The target is the K Homology domain-containing protein from Aegilops tauschii subsp. strangulata.

Target sequence: VETVQPGTPVRSPANNDAQESHTIGVADEHIGAVVGRAGRNITEIIQQASGTRIKISDRGDFIPGTSDRKVTITGTSEAIQAAEAMIMQRVTASQER

Starting minibinder sequence: SAAYEELDKEVAAMLAEELAKIMRGKPTLKRFIKVQNRVGEEYVERALRLGLKDEDAISEKAFSYFLDVLDAFQAGDEKKVAELIDYILVKAQ

The two are predicted to dock like this:
């Protein structure tokens, strides 16, 4: 049976460089530690986990039922894991204060 | 809130001008990050002088623009970088 939906783009066969997205929740009270003054902490993470794109939801835009802001990391699986680890290190340090 | 919007526009324009300067020289990830860090400090300084709280350490709009430019740069698409910088300057008007 031929396709019923003309104009649907064929998925590119480009392999291997699959960009993934992973979203974690970070309590709003700890976002400051992740971002750092003038963004210094988060830009350091971007530099060290090169090839990632990091987005943080706006203030008041929380995961439903929580005070957690969404932190979305886009990149290869390996880059995402590195960025997430660095983010969680700062969250953990903020929690222990 | 009108003070925050005007400050966001000023900082976004500053960011775009500094990124354009980098593109006329030798653009690197480190240089983009240095510009963002400086622009971020300028935002904090101006926000403090306006009596605005320091709860948001950055202009989220300018930072979002920075991430878009950086993404295009890392993809090697310098034409897109130039287009984004021009777009930011227009939006800052």

All structures and binding outcomes here are computed predictions, not measurements.

## Variant 1

If G40Y+L70M were adopted in the starting binder, our first template, would it be worth keeping?

Prediction: No, binding declines. In binder helix 2, Y40 packs against target A38, which G40 only grazes. In helix 3, M70 gives up the faint contact of L70 with target I46. The binder shifts, losing the salt bridge from its E41 to target R37 and the hydrogen bond from its N37 to target T43. These losses may outweigh the added packing.

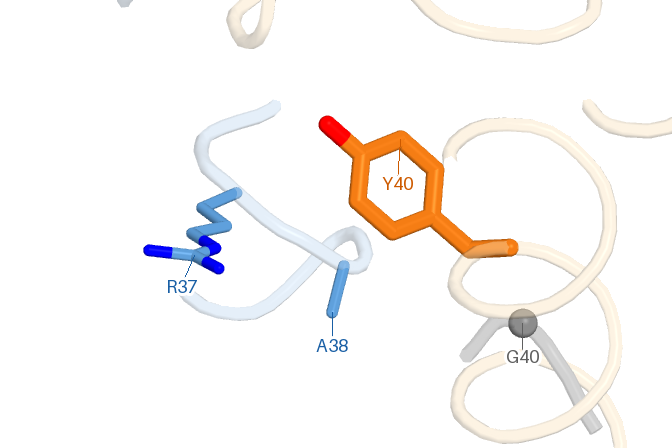
G40Y near target R37 and A38, with the old side chain gray, the new one orange and target residues blue. Throughout, dashed lines are the polar contacts of just the one model drawn; the discussion ignores those that don't recur across predictions.

## Variant 2

Is E42Y likely to be harmful to binding?

Prediction: No, it is likely beneficial, and this variant becomes the template. Neither side chain at this helix 2 position touches the target steadily. Binder F66 gains packing on target T43, while binder N37 loses its bond to that threonine and binder V44 leaves target A38. The contacts do not clearly explain the gain.

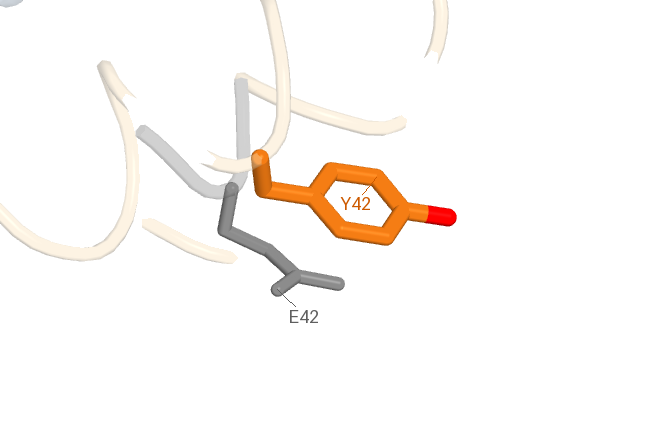
E42Y, with no target residue close enough to show.

## Variant 3

Is the L29F variant worth synthesizing if the goal is tighter binding?

Prediction: No, it probably binds worse. L29, in binder helix 2, rests on target I46, and F29 reaches both I46 and Q47 of that target helix. However, binder L70 loses contact with I46, and binder F66 with target T43. The larger ring may crowd its neighbors off this surface.

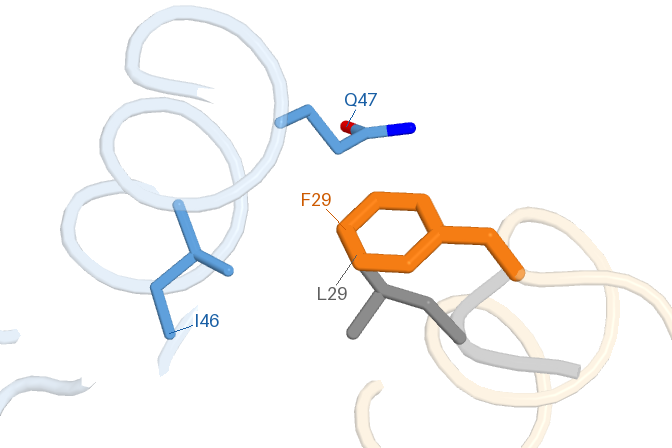
L29F beside target I46 and Q47.

## Variant 4

How does Q36W alter the interaction between binder and target?

Prediction: The interaction is greatly diminished. Like Q36, W36 in binder helix 2 hydrogen-bonds to the backbone of target loop residue A38, and it also packs there. Yet binder E41 loses its salt bridge to target R40, and binder F66 and L67 come off target T43 and I56. Accommodating the bulky indole seems to cost more than it provides.

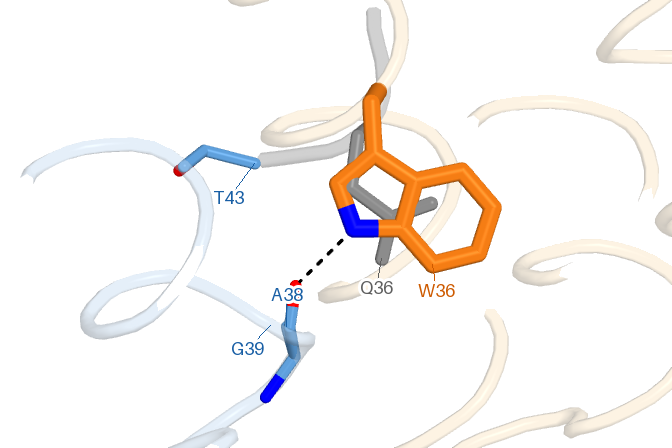
Q36W beside target A38, G39 and T43.

## Variant 5

Does E41R+L70F render the binder less effective at binding the target?

Prediction: Yes, far less effective. In the template, binder E41 forms salt bridges with target R37 and R40, and binder L70 lies against target I46. The model cannot place the variant with confidence, so its contacts are unknown. An arginine facing two arginines should be repelled, though F70 may also contribute.

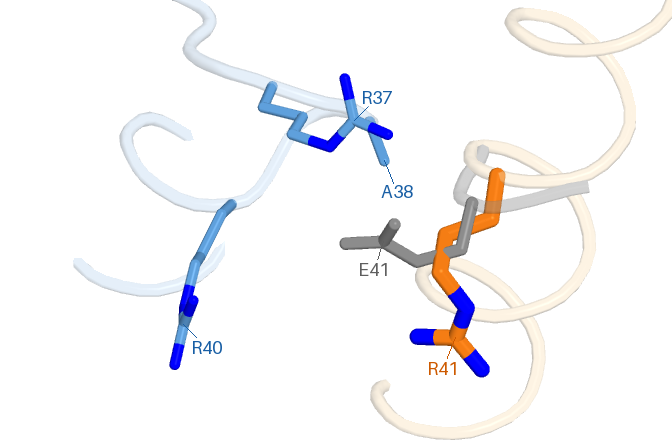
E41R with target R37, A38 and R40.

## Variant 6

Would D56Q+E60D be worth keeping for binding purposes?

Prediction: No, binding declines. Both changes lie in binder helix 3. Position 56 merely trades a faint contact with target R37 for one with R59. Binder E60 pairs with target R59 and R69, whereas D60 retains only R59. Aspartate has the same charge but is one carbon shorter, so lost reach is a plausible cause, although it is not tested alone.

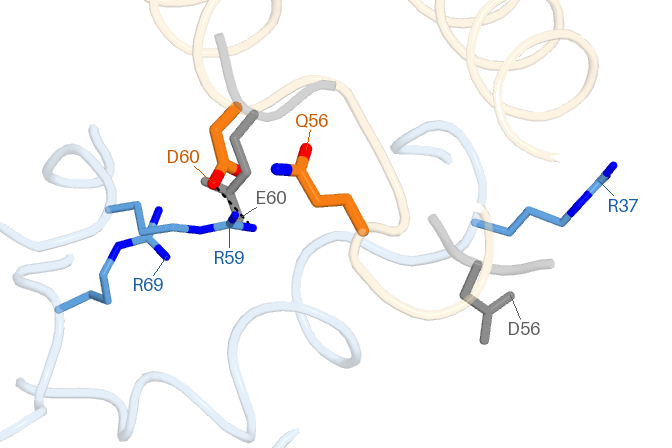
E60D and D56Q with target R37, R59 and R69.

## Variant 7

Is Q36H+E41N+D68N likely to be harmful to binding?

Prediction: Yes, likely very harmful. Binder H36 lacks the hydrogen bond that Q36 makes to the target A38 backbone. Binder N41 forfeits the salt bridges to target R37 and R40, and N68, in binder helix 3, forfeits one to target K55. Neutral amides cannot supply the charge these basic partners attract, but the three changes cannot be weighed separately.

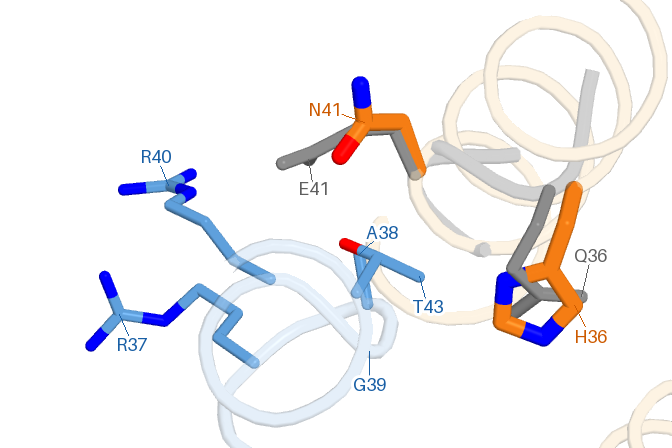
E41N and Q36H with target R37, A38, G39, R40 and T43.

## Variant 8

For tighter binding, is E41R+D68Y+L70I worth synthesizing?

Prediction: No, it probably binds much worse. The binder moves, and neither its R41 nor its I70 holds a steady contact, so the links to target R37, R40 and I46 from those positions vanish. Binder Y68 exchanges the salt bridge with target K55 for a hydrogen bond to the target D58 backbone. Removing two acids from a basic surface is a likely part of the cost.

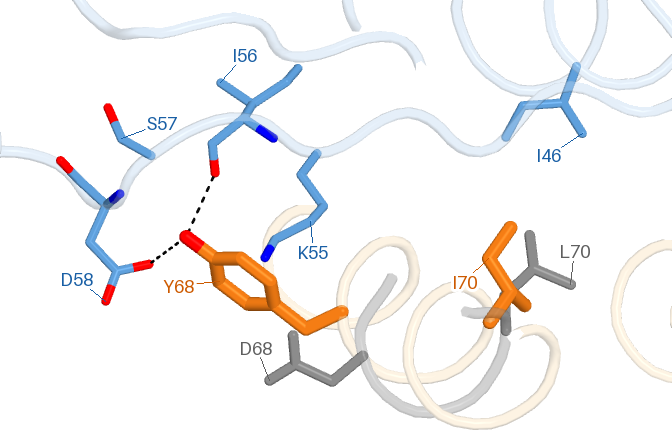
D68Y and L70I near target I46, K55 and D58.

## Variant 9

How does E55L+E60Y+L67A alter the interaction with the target?

Prediction: The interaction is sharply diminished. In binder helix 3 of the template, E55 pairs with target R37, E60 pairs with target R59 and R69, and L67 rests on target I56. No reliable binding arrangement emerges for the variant. Losing two charges and most of a hydrophobic side chain probably leaves this helix poorly anchored.

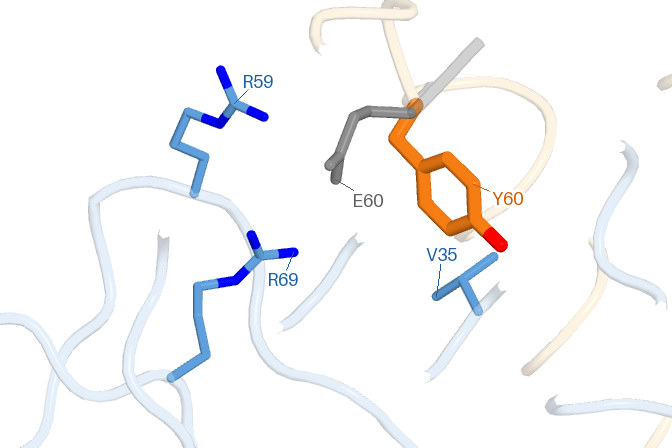
E60Y with target V35, R59 and R69, the variant overlaid on the template's pose.

## Variant 10

Does V44Y make the binder less effective?

Prediction: No, it is about equally effective, and the template stays. V44, in binder helix 2, only brushes target R37, while Y44 packs against it. Aromatic rings can lie favorably along arginine, but here the extra contact brings no evident benefit.

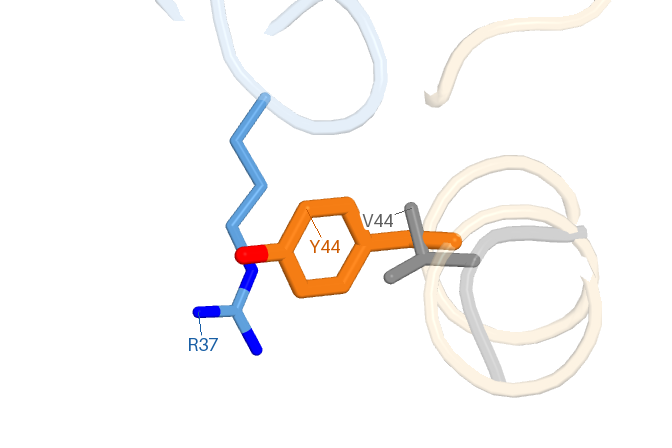
V44Y beside target R37.

## Variant 11

If K21A+Q36K were adopted, would it be worth keeping?

Prediction: No, binding declines steeply. Position 21, in binder helix 1, has no steady target contact either way. Binder K36 keeps the hydrogen bond to the target A38 backbone and adds others to G39 and T43. Meanwhile binder F66, L67 and D71 lose their packing on target T43, I56 and K55. As with Q36W, local gains accompany losses along helix 3, although K21A may share responsibility.

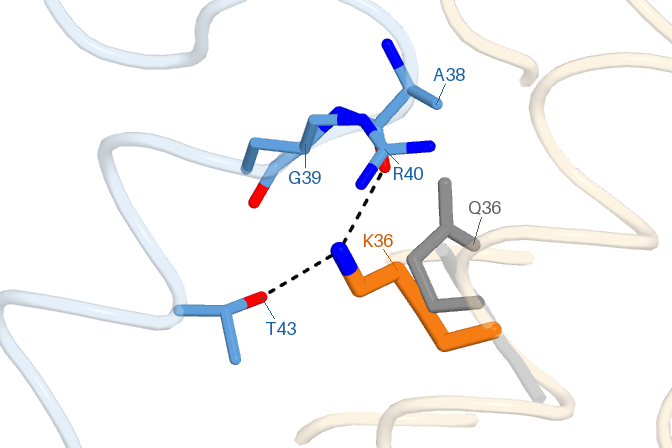
Q36K among target A38, G39, R40 and T43.

## Variant 12

Is K30G+I33V likely to harm binding?

Prediction: Yes, it is likely harmful. In binder helix 2, position 30 still grazes target Q47, and V33 packs on target T43 and Q47 as I33 does. Farther away, binder D68 loses its salt bridge to target K55. Glycine may loosen the helix, or valine may fill the space less well, but the local contacts do not settle the matter.

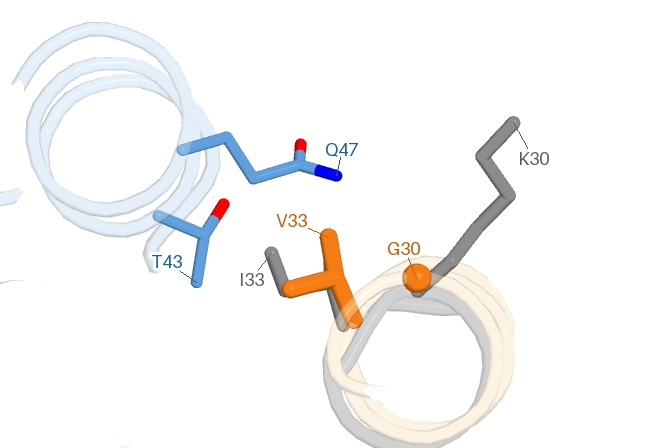
I33V and K30G facing target T43 and Q47.

## Variant 13

Is L70R+Q74Y worth synthesizing in pursuit of tighter binding?

Prediction: No, it probably binds far worse. Binder R70 still packs on target I46, but brings a charge to that hydrophobic side chain. Q74, in binder helix 3, hydrogen-bonds to the target T52 backbone and lies against R53, whereas Y74 does neither. The binder also shifts, and its Q36 loses the bond to target A38. Either change could be responsible.

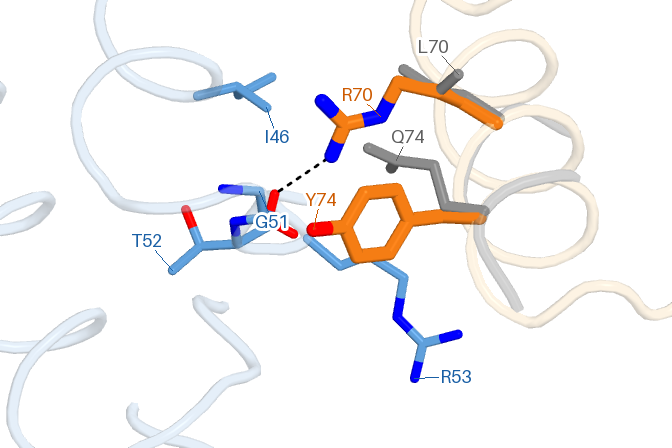
Q74Y and L70R near target I46, T52 and R53, with the old binder overlaid on the new pose.

## Variant 14

How does Q36W+L67Y+Q74E alter the interaction?

Prediction: The interaction is diminished. Binder W36 keeps the bond to target A38 and packs on I42 and T43. Binder Y67 moves from target I56 to I54 and K55, hydrogen-bonding to the I54 backbone, while binder E74 loses the bond to target T52. The binder repositions, and its E41 no longer packs on target R37 or A38. The decline is smaller than with Q36W alone, so the other changes together appear to compensate partly.

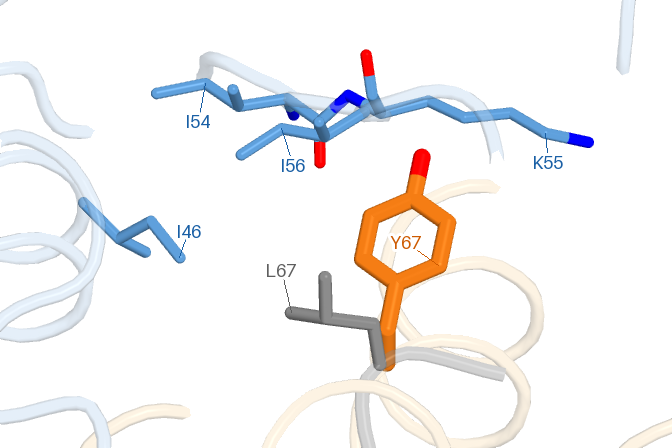
L67Y near target I46, I54, K55 and I56.

## Variant 15

Does A2P+I22V+K34E render the binder less effective?

Prediction: No, it is more effective, and it becomes the template. Binder positions 2 and 22, in helix 1, and 34, in helix 2, make no steady target contact before or after. The only new contact is binder V44 against target R37. A more negative binder may suit the arginine-rich site, or its helices may settle differently, but no single change can be credited.

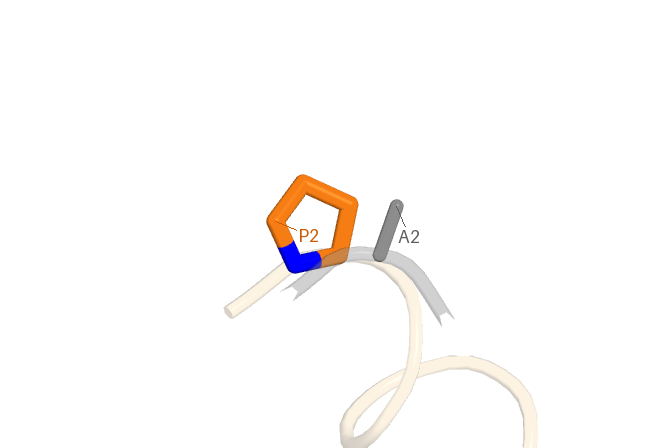
A2P, with no target residue near enough to draw.

## Variant 16

If L67Y were adopted on its own, would it be worth keeping?

Prediction: No, binding declines. Binder L67 packs on target I56, while Y67 packs on I54 and K55 without the backbone hydrogen bond seen in variant 14. Binder E41 loses its salt bridge to target R40, and binder F66 leaves target T43. On this template, the ring apparently disturbs other contacts without gaining a polar anchor.

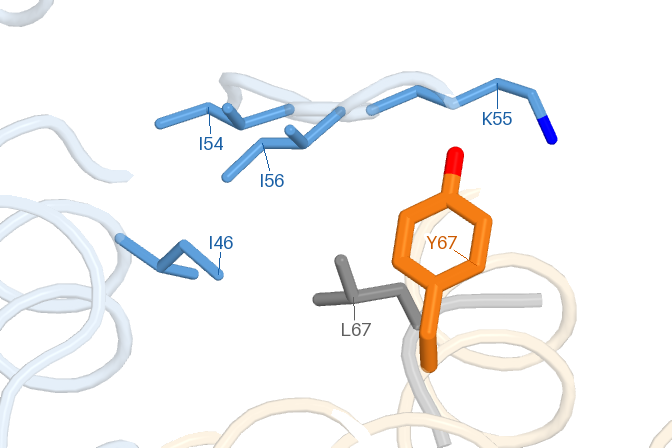
L67Y alongside target I46, I54, K55 and I56.

## Variant 17

Is L15T+L67Y likely to be harmful to binding?

Prediction: No, it is likely very beneficial, and it becomes the template. Position 15, in binder helix 1, has no steady target contact with either residue. The binder shifts, and its Y67 now packs on target R53 and hydrogen-bonds to the backbone of I54, both in a strand. Binder K30 gains packing on target Q47 and binder N37 bonds to target T43, although binder Q36 releases target A38.

Only L15T separates this variant from the previous one, so it makes the difference when Y67 is present. It may adjust the binder's internal packing so that the tyrosine seats better. L15T alone is untested.

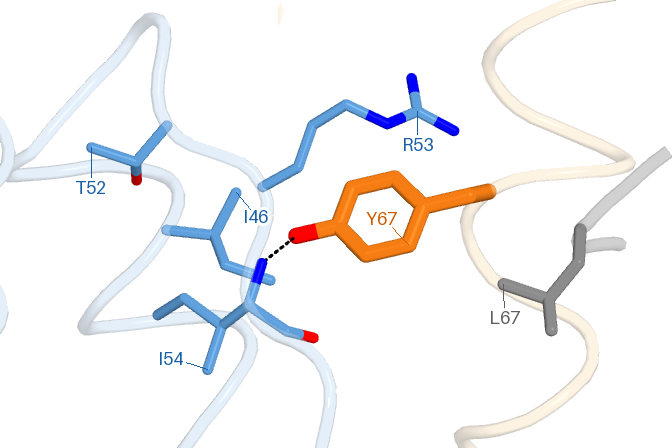
L67Y with target I46, T52, R53 and I54, the old binder overlaid on the new pose.

## Variant 18

Is Y4N worth synthesizing if tighter binding is the goal?

Prediction: No, it probably binds much worse. Neither residue at this helix 1 position contacts the target steadily. Binder I33 loses its packing on target T43, while binder D8 gains a salt bridge to target R40. These contacts hardly account for so large a drop, and Y4 may instead support the binder's fold.

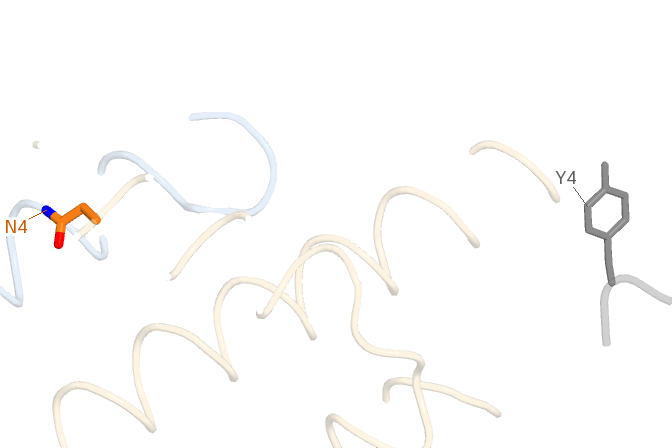
Y4N, with the old binder overlaid on the new pose and no target residue in range.

## Variant 19

How does K30R+Y67F alter the interaction between binder and target?

Prediction: The interaction is greatly diminished. Binder R30 only skims target Q47, where K30 packs. Binder F67 lies on target I54 and K55, giving up the contact with R53 and the hydrogen bond to the I54 backbone. Binder F63 and F66 also lose packing on target I46 and T43, respectively. The missing hydroxyl is a plausible cause, but K30R is not ruled out.

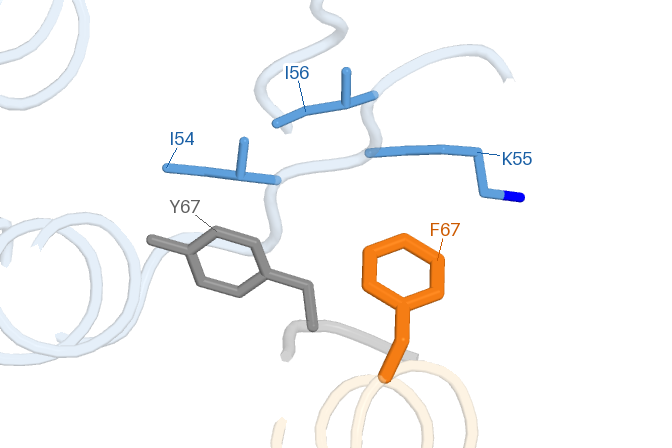
Y67F near target I54, K55 and I56, with the old binder overlaid on the new pose.

## What the target wants

The best design is variant 17, which carries A2P+L15T+I22V+K34E+E42Y+L67Y. It is predicted to bind far better than the starting binder, with a confidently modelled interface.

Final sequence: SPAYEELDKEVAAMTAEELAKVMRGKPTLKRFIEVQNRVGEYYVERALRLGLKDEDAISEKAFSYFYDVLDAFQAGDEKKVAELIDYILVKAQ

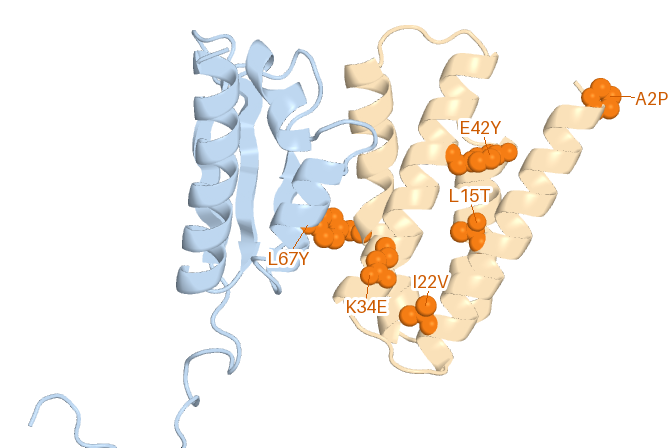
The final complex, with the target pale blue, the binder pale orange and side chains that differ from the start as orange spheres.

The predictions favor acidic side chains facing the target's arginines. Binder E41 pairs with target R37 and R40, E55 with R37, D54 with R59, E60 with R69, and D71 with R53. Every variant replacing E41 or E60 fares worse, even with aspartate at 60, though always alongside other changes.

Against the target helix bearing I42, T43, I46 and Q47, the predictions favor hydrophobic packing from binder I33, F63 and F66, flanked by K30 and a hydrogen bond from N37. Binder S59 bonds to the backbone of target loop residue A38. At the target strand, they favor a tyrosine at binder position 67 that bonds to the I54 backbone, but only together with T15.

They disfavor reversing the charge at binder position 41, placing bulky aromatics at 29 or 36, and replacing Y4 with asparagine. No variant replacing Q36, L70 or Q74 improves predicted binding. Extra contact at one position often comes with losses elsewhere, and five of the six retained changes have no steady target contact, so the predictions also reward attention to residues that may position the binding helices.